# Substitutions in an antibody Fv against a dinitrogenase iron-molybdenum cofactor biosynthesis domain-containing protein

The target, from a Desulfurococcaceae archaeon: MSIAVLTCKGSIVTSYDEAEELVVYDMDSRTVKLLLKKPSSIEVLEDLFEDQGYDFWVFITTSISEYMREVIEYMGVKVQIVRSGSLREVLEELFVL

The starting heavy chain (HC) and light chain (LC), each numbered sequentially: VH: QVQLQQPGAELVKPGASVKLSCKASGYTLKRLYMHWVKQRPGHGLEWIGEINLYSGKTNYNEKIQKKATLTADKSSSTAFMQLSSLTSEDSAVYYCARGGGLSIFLVWGAGTTVTVSS VL: DILLTQSPAILSVSPGERVSFSCRASQSVSDFLHWYQQRTNGSPRLLIKYASTLESGIPSRFSGSGSGTDFTLSINSVESEDIANYYCQQTFSAPLTFGSGTKLEIK

This is the structural model for those sequences.
């Protein structure tokens, strides 16, 4: 199961700092699995990546501090930087081929 | 443009199984997802699941009792839905619909009316 | 499941009138909401995709608006060929779900 996590405010993909929500998106079914409030701590974020039973992670944001990128990548999750855009536009780009 | 061909009607007995077909015509796309939808009076439209005609990968509606098994024949561009252990509650019109990557149903078949009757 | 509530169940109008169909989602579906028309003895036909984008070949009297949880389909001047059931559908979250429908009748 291939899972993407996107940092969002409303319907817009944003930077990690601006985001209020995480969108957990199943790339196989092409639907949102979970809408979560942005975690208050690294421990909660680690729980998301380890306790949900998902095997493959990419973390999509428009910008993120070097510290937080290293934290996320240490957990085995690739960080991918994208341009700001609507959730629809970002997801459409994932399936353009 | 793709067109979808479905047989018009199936009359079956309780407890039996039926295999419904949906043949895509026009041209073949590698990212062709075929969706199946049940329509019963008083219950609206219900999404059953999808199959990728190229890979055979399926996704089912996990919130309803499984009655359906989806398969595909890539060489004939045909999707199949087998309904098992039929009861009167399975009497409905079953549509196939073509979806793209984001599951917008651009093309619908004419539907197959399944009647489960003793 | 995301519940889509359509109201009213039946709309009865005279030819040439403006009519609006309501679809309300139990939680946000962003703009992943689509509208279908189904005439008697017919299969559904896509009218509006992504809340407001008119599908190619659909008459311009149809329009859609909304985002998040509240969505509207409108016909600005109803014609007799518009007699049908109208359904909204969300593709934001699995399972994909449809509204219960609104039947349009012409007086």
């Amino acid at each position: 199961m291939s899972i993407a996590v996107l940092t969002c405010k409303g319907s817009i993909v944003t930077s990690y700092d601006e985001a209020e929500e995480l969108v957990v998106y199943d790339m196989d079914s092409r639907t949102v699995k979970l809408l979560l409030k942005k975690p208050s701590s690294i421990e909660v974020l680690e729980d998301l990546f380890e306790d949900q039973g998902y095997d493959f992670w990419v973390f999509i944001t428009t910008s993120i501090s070097e510290y937080m990128r290293e934290v996320i990548e240490y957990m085995g999750v690739k960080v991918q930087i994208v341009r700001s855009g609507s959730l629809r536009e970002v997801l459409e780009e994932l399936f353009v081929l | 443009q793709v067109q979808l061909q479905q047989p018009g009607a199936e009359l079956v007995k309780p407890g039996a199984s039926v295999k419904l077909s949906c043949k895509a015509s026009g041209y073949t796309l590698k990212r062709l997802y075929m969706h199946w939808v049940k329509q019963r009076p008083g219950h609206g439209l219900e999404w059953i699941g999808e199959i990728n005609l190229y890979s055979g990968k399926t996704n089912y509606n996990e919130k309803i009792q499984k009655k359906a098994t989806l398969t595909a024949d890539k060489s004939s561009s045909t999707a199949f839905m087998q309904l098992s252990s039929l009861t009167s509650e399975d009497s409905a019109v079953y549509y196939c619909a073509r979806g793209g990557g984001l599951s917008i149903f651009l093309v619908w078949g004419a539907g197959t009316t399944v009647t489960v009757s003793s | 499941d995301i519940l889509l509530t359509q109201s009213p169940a039946i709309l009865s109008v005279s030819p040439g009138e403006r009519v609006s169909f309501s679809c309300r989602a139990s939680q946000s579906v962003s703009d992943f909401l689509h509208w279908y028309q189904q005439r008697t003895n017919g299969s559904p036909r896509l009218l509006i995709k992504y809340a407001s984008t008119l599908e190619s070949g659909i008459p311009s009297r149809f329009s859609g608006s909304g985002s998040g949880t509240d969505f509207t389909l409108s016909i600005n001047s109803v014609e007799s060929e518009d007699i049908a059931n109208y359904y909204c559908q969300q593709t934001f979250s699995a399972p994909l779900t449809f509204g219960s429908g609104t039947k349009l009748e012409i007086k």

All structures here are predicted, and the binding outcomes are computed from them rather than measured.

## Step 1: HC N59S

When you put HC N59S into the binder, predicted affinity falls. HC N59, in CDR-H2, rests against target S29. The shorter serine keeps no steady contact, so reach probably matters here. The starting design remains the running best.

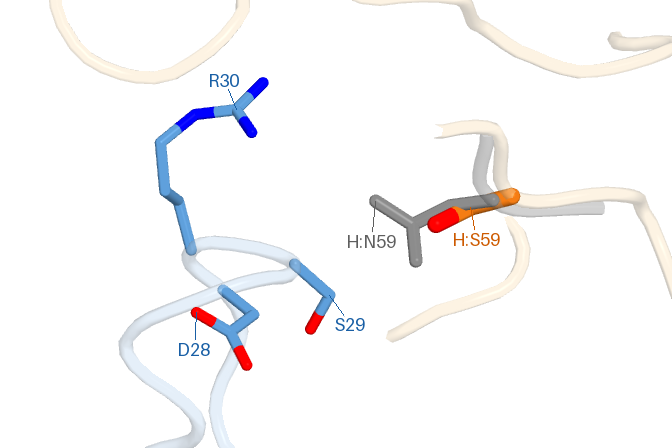
HC N59S near target D28, S29 and R30, with the old side chain gray, the new one orange and target residues blue. The close-ups each come from a single predicted structure, whose polar contacts are dashed; only those that persist from model to model count as bonds in the text.

## Step 2: LC Y50E

With LC Y50E, predicted binding drops sharply. The CDR-L2 tyrosine lies against target R88. Glutamate could in principle pair with arginine, but the variant has no reliable placement on the target. Charge apparently cannot replace the ring's broad face, so tyrosine stays.

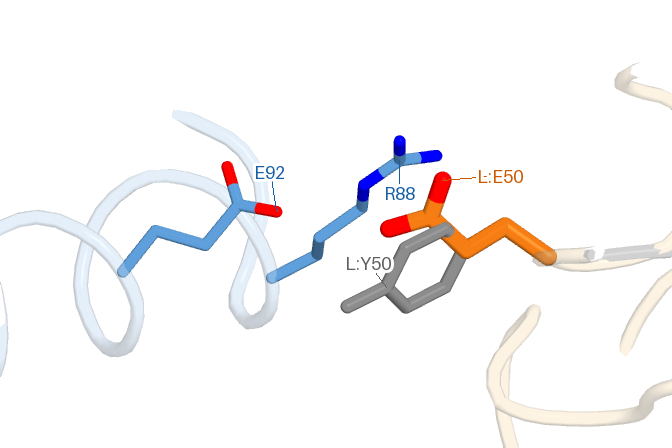
LC Y50E laid onto the earlier pose, near target R88 and E92.

## Step 3: LC Y50L

With LC Y50L, the modelled binder appears to bind less tightly. Leucine is hydrophobic but lacks the flat ring that meets target R88, and the binding position is again uncertain. Hydrophobicity alone seems insufficient, and tyrosine is retained.

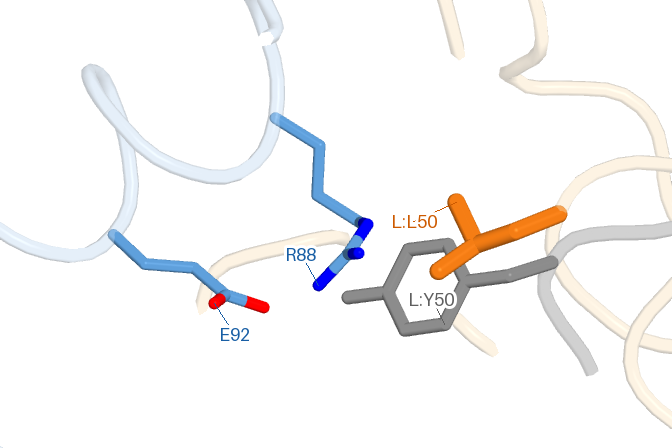
LC Y50L near target R88 and E92.

## Step 4: LC S30D

For LC S30D, the binding prediction is favorable. The CDR-L1 serine hydrogen-bonds to target S11. Aspartate keeps that bond and also nestles against S11, which may outweigh a lost hydrogen bond between LC S93 and the backbone of target V32. This becomes the running best.

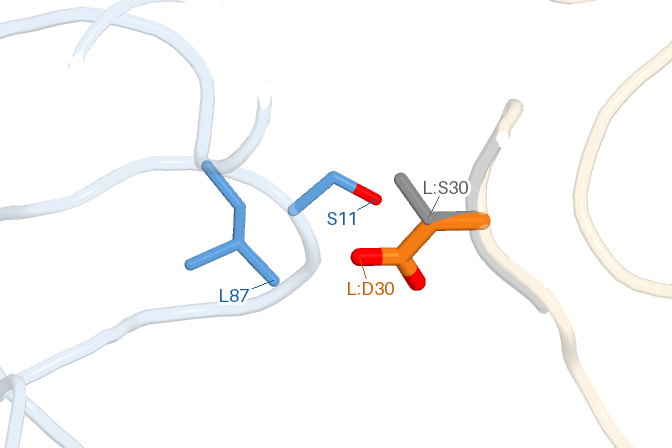
LC S30D near target S11 and L87.

## Step 5: LC L96R

LC L96R is predicted to impair binding. The CDR-L3 leucine only grazes target T31. Arginine gains a hydrogen bond to the backbone of target S29 but brings positive charge close to target R30. Repulsion probably costs more than the bond returns, and leucine stays.

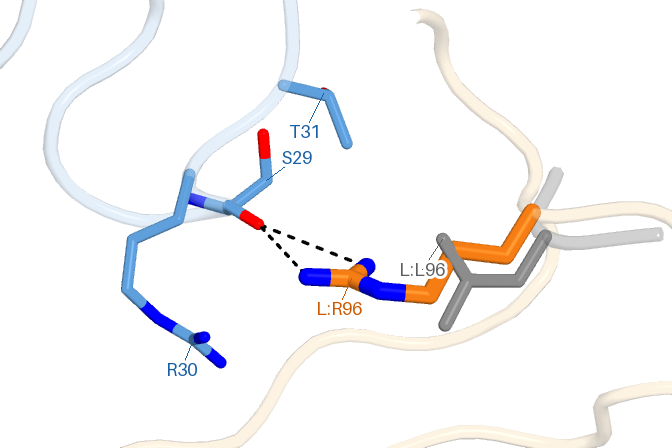
LC L96R near target S29, R30 and T31.

## Step 6: HC N59G/L102F and LC D30L/D31V

If the binder acquires HC N59G/L102F and LC D30L/D31V, the complex is expected to be much less stable. In the running best, HC N59 meets target S29, HC L102 lies against target L91 and F95, LC D30 bonds to target S11, and LC D31 forms a salt bridge with target R88. With all these altered, no dependable arrangement emerges. No single substitution can be blamed, and none is kept.

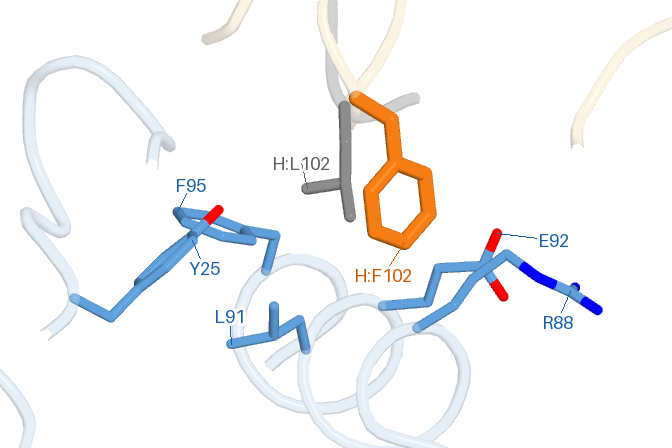
HC L102F laid onto the earlier pose, near target Y25, R88, L91, E92 and F95.

## Step 7: HC Y33L/E50S/N59I and LC A94Q

When you introduce HC Y33L/E50S/N59I and LC A94Q, predicted affinity falls steeply. HC Y33 and E50 meet target R30 with a ring and a salt bridge, while HC N59 and LC A94 touch its neighbors S29 and T31. The variant cannot be placed reliably, plausibly because so much changes around one short stretch of target. The set is dropped.

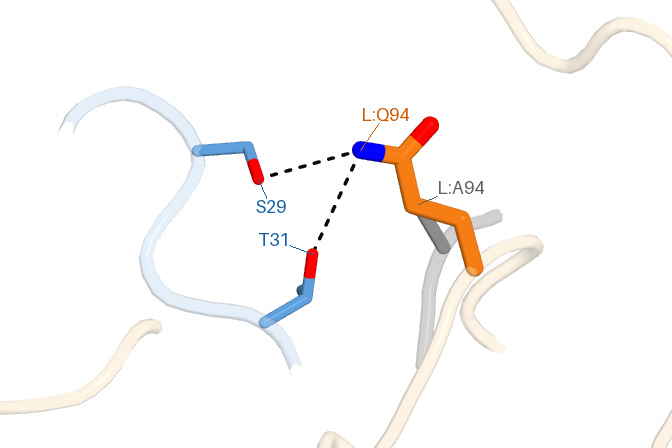
LC A94Q near target S29 and T31.

## Step 8: HC N59D

With HC N59D, predicted binding goes down. Aspartate is about the size of asparagine, yet only brushes target S29, and a new backbone hydrogen bond from HC G101 to target R30 does not compensate. The added negative charge may sit poorly near target D28. Taken with serine, this suggests that both length and neutrality matter, and asparagine stays.

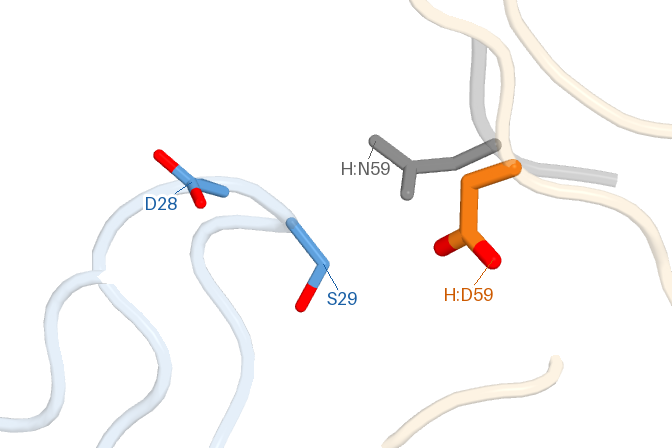
HC N59D near target D28 and S29.

## Step 9: HC L102I and LC D30M/D31W/S93Q

With HC L102I and LC D30M/D31W/S93Q, the modelled binder appears to bind far less tightly. The set removes the aspartates facing target S11 and R88, reshapes the leucine against target L91 and F95, and enlarges a serine that skims target T31 and V32. The resulting geometry is too uncertain to separate these effects, and the running best stands.

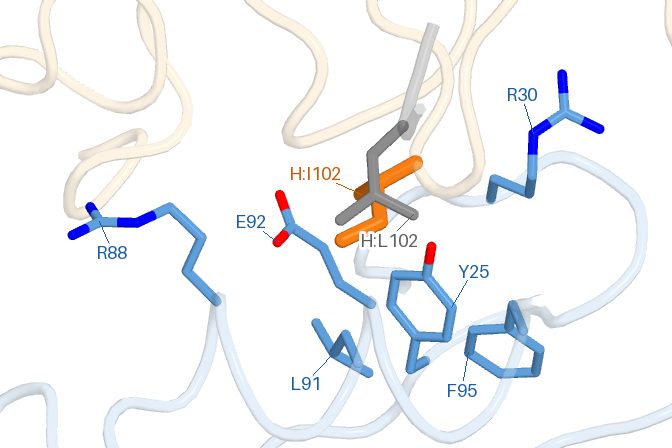
HC L102I near target Y25, R30, R88, L91, E92 and F95.

## Step 10: LC F92M

For LC F92M, the binding prediction is unfavorable. The CDR-L3 phenylalanine touches target V32 and L35, and its backbone hydrogen-bonds to that of V32. Methionine preserves both interactions with V32 but loses L35. A ring may cover this hydrophobic strand better than a flexible chain, so phenylalanine stays.

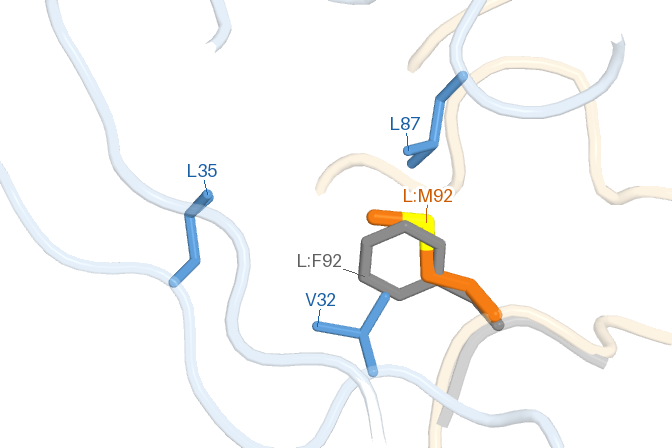
LC F92M near target V32, L35 and L87.

## Step 11: HC R31Y/Y33L and LC D31Q/F92Y

HC R31Y/Y33L with LC D31Q/F92Y appears to have little effect on predicted binding. HC Y31 loses the arginine's hydrogen bond to the backbone of target F95, while HC L33 still meets target R30. LC Q31 gives up the salt bridge to target R88, and LC Y92 holds target V32 but not L35.

Elsewhere, the HC E50 salt bridge disappears, as does packing by HC N59 and LC D30. In exchange, HC G101 and LC T53 hydrogen-bond to target R30 and R88, respectively, and LC Y50 leans on target E92. Gains and losses seem to cancel, and the running best is unchanged.

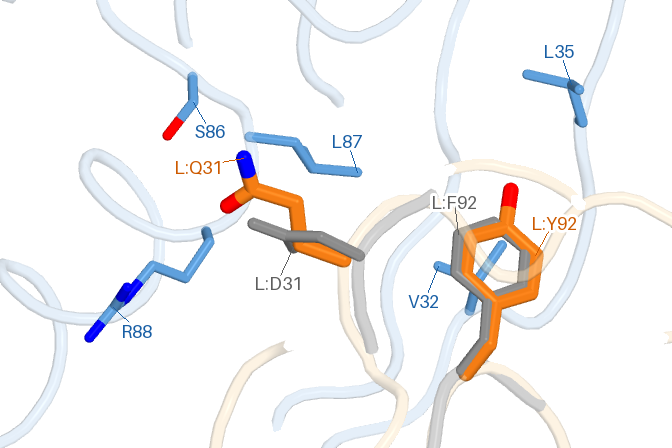
LC F92Y and D31Q near target V32, L35, S86, L87 and R88.

## Step 12: LC Y50F

If the binder acquires LC Y50F, the complex is expected to be about as stable as before. In the running best, the tyrosine also hydrogen-bonds to target E92. Phenylalanine loses that bond but still lies against target R88. Given the glutamate and leucine results, the ring seems to matter more than the hydroxyl. With no gain, tyrosine stays.

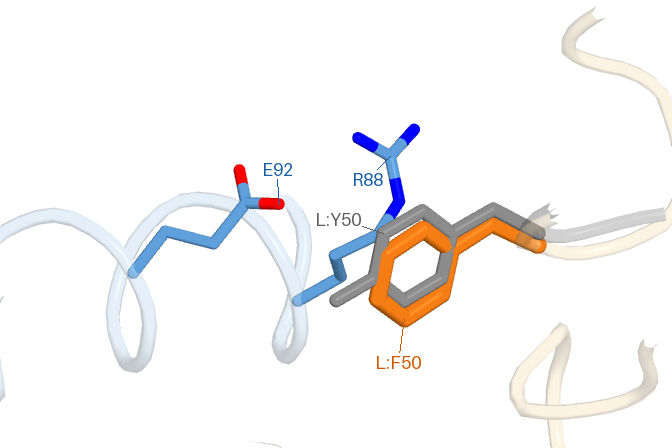
LC Y50F near target R88 and E92.

## Step 13: HC R31G and LC D31F/Y50D/S93P

When you put HC R31G and LC D31F/Y50D/S93P into the binder, predicted affinity falls. The binder shifts on the target. LC D50 takes over the salt bridge to target R88, LC F31 settles against target G10, S11 and L87, and LC P93 makes no lasting contact. HC G31 bonds through its backbone to target R30, replacing the arginine's link to target F95.

HC Y33, G101 and L102 find new contacts, but HC E50 loses its salt bridge to target R30, and HC K57 and N59 no longer press against target D28 and S29. That weakened CDR-H2 grip may explain the decline. The set is discarded.

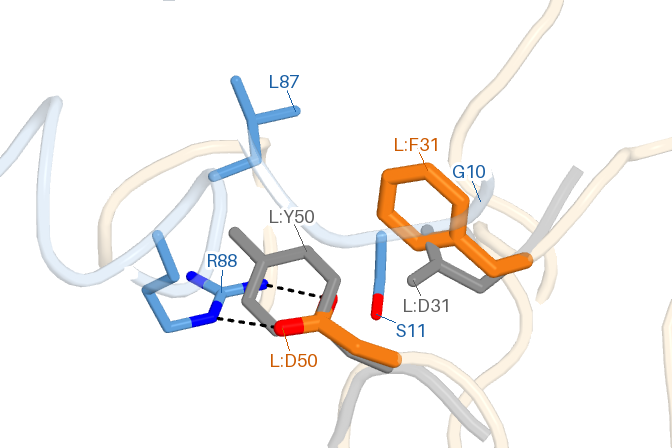
LC D31F and Y50D near target G10, S11, L87 and R88, with the old binder laid onto the new pose.

## Step 14: HC Y33H and LC Y50L/S93D/L96R

With HC Y33H and LC Y50L/S93D/L96R, predicted binding goes down sharply. The tyrosines against target R30 and R88 are both replaced, along with residues that lightly touch target T31, and no trustworthy pose results. LC Y50L and L96R were each unfavorable alone and probably contribute. Nothing is carried forward.

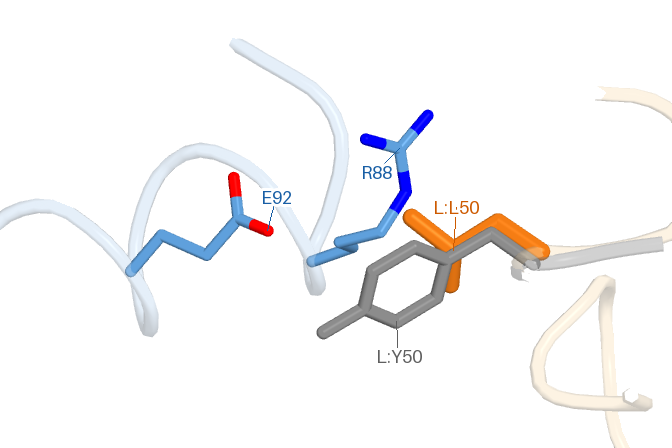
LC Y50L laid onto the earlier pose, near target R88 and E92.

## Step 15: HC S103N

With HC S103N, the modelled binder appears to bind more tightly. The CDR-H3 serine hydrogen-bonds to target R30. Asparagine keeps that bond, fits against R30 and reaches the backbone of both target S29 and R30. Its longer amide, able to donate and accept hydrogen bonds, seems well matched to this polar spot. HC R31 also gains contact with target L97. This is the new running best.

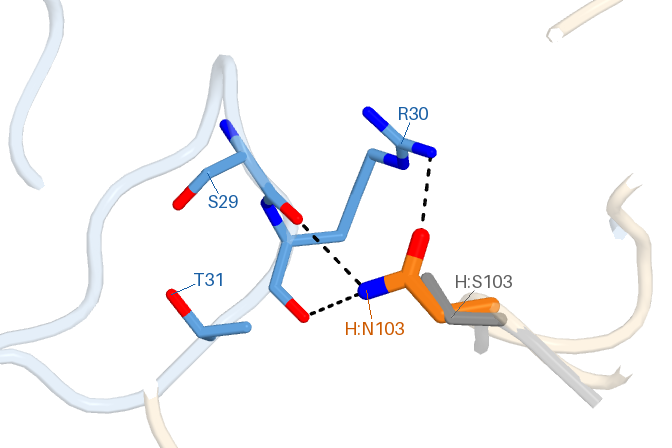
HC S103N near target S29, R30 and T31.

## Step 16: HC I104P

For HC I104P, the binding prediction is strongly unfavorable. The isoleucine has no steady target contact, so lost contacts do not explain why the variant lacks a credible pose. Proline restricts the backbone and may distort CDR-H3, displacing the neighboring HC L102 and N103. Isoleucine stays.

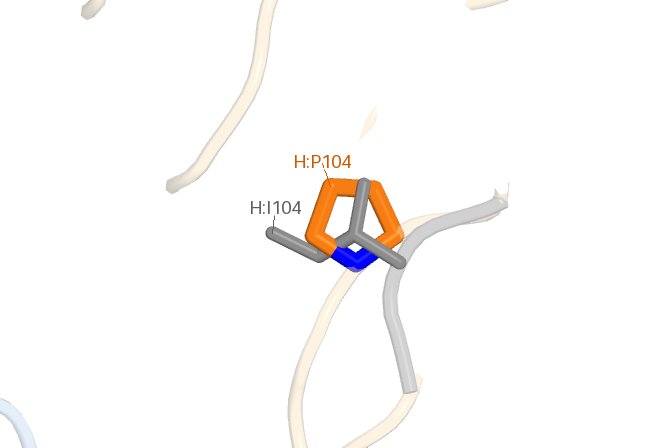
HC I104P laid onto the earlier pose, with no target residue close enough to draw.

## Step 17: HC R31N/M34I/G101S and LC V29I

HC R31N/M34I/G101S with LC V29I is predicted to improve binding. Where glycine had no steady contact, HC S101 makes a backbone hydrogen bond to target R30 and sits against target F95. HC N31 gives up the arginine's contact with target L97, and LC Y50 loses its bond to target E92. HC position 34 and LC position 29 have no steady contact before or after. The serine is a plausible source of the gain, but it is not tested alone. The whole set enters the running best.

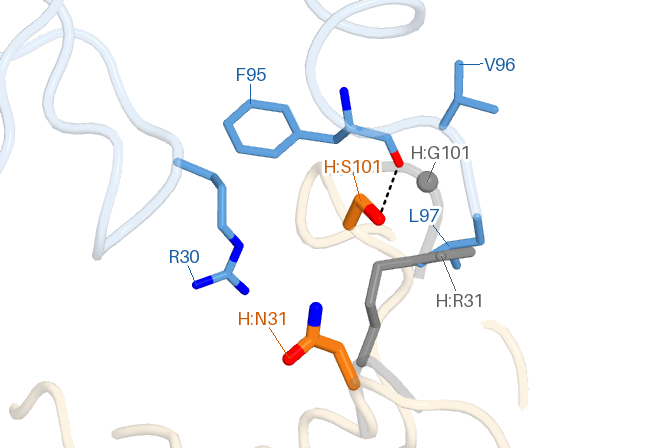
HC R31N and G101S near target R30, F95, V96 and L97.

## Step 18: HC I34F/L102I and LC D30L/A94S

If the binder acquires HC I34F/L102I and LC D30L/A94S, the complex is expected to be far less stable. HC L102 lies across target L91, E92 and F95, whereas isoleucine only skims target R30 and E92. LC L30 still meets target S11, LC S94 sits closer against target T31, and HC F34 makes no steady contact. Target R88 also loses its salt bridge with LC D31 and its packing with LC F32. A looser hold on the target helix probably explains the drop, though the responsible substitution is unclear. The set is dropped.

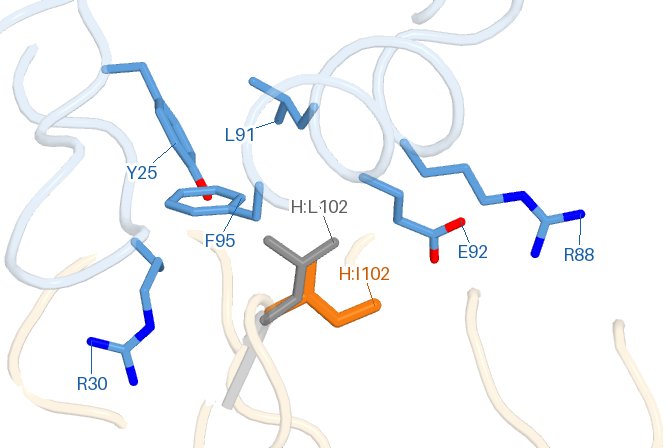
HC L102I near target Y25, R30, R88, L91, E92 and F95.

## The resulting design

The overall best comes from step 17 and carries HC R31N/M34I/G101S/S103N and LC V29I/S30D. Its interface is modelled with confidence, and its predicted binding is far better than that of the starting design.

Its sequences are: VH: QVQLQQPGAELVKPGASVKLSCKASGYTLKNLYIHWVKQRPGHGLEWIGEINLYSGKTNYNEKIQKKATLTADKSSSTAFMQLSSLTSEDSAVYYCARGGSLNIFLVWGAGTTVTVSS VL: DILLTQSPAILSVSPGERVSFSCRASQSIDDFLHWYQQRTNGSPRLLIKYASTLESGIPSRFSGSGSGTDFTLSINSVESEDIANYYCQQTFSAPLTFGSGTKLEIK

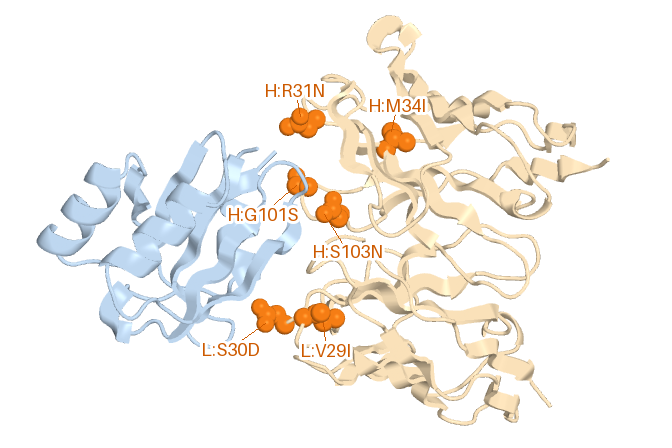
The final complex, with the target pale blue, the binder pale orange and side chains that differ from the start as orange spheres.

## What the predictions favor

Around target D28 to R30, the predictions favor a polar network. Target R30 takes a ring from HC Y33, a negative charge from HC E50, and hydrogen bonds from the HC N103 amide and HC S101 backbone. HC K57 pairs with target D28, while a neutral asparagine at HC 59 suits target S29.

Along the target helix, they favor aromatic residues at LC 32 and 50 and aspartate at LC 31 around R88, with leucine at HC 102 against L91, E92 and F95. Aspartate at LC 30 suits target S11, and a ring at LC 92 suits the strand at target V32. Support is firmest where single substitutions test it: HC 59 and 103, and LC 30, 50 and 92.

The predictions argue against extra positive charge near target R30, losing the ring at LC 50, serine or aspartate at HC 59, and proline at HC 104. Replacing several established contacts at once at best breaks even, and usually lowers predicted affinity sharply.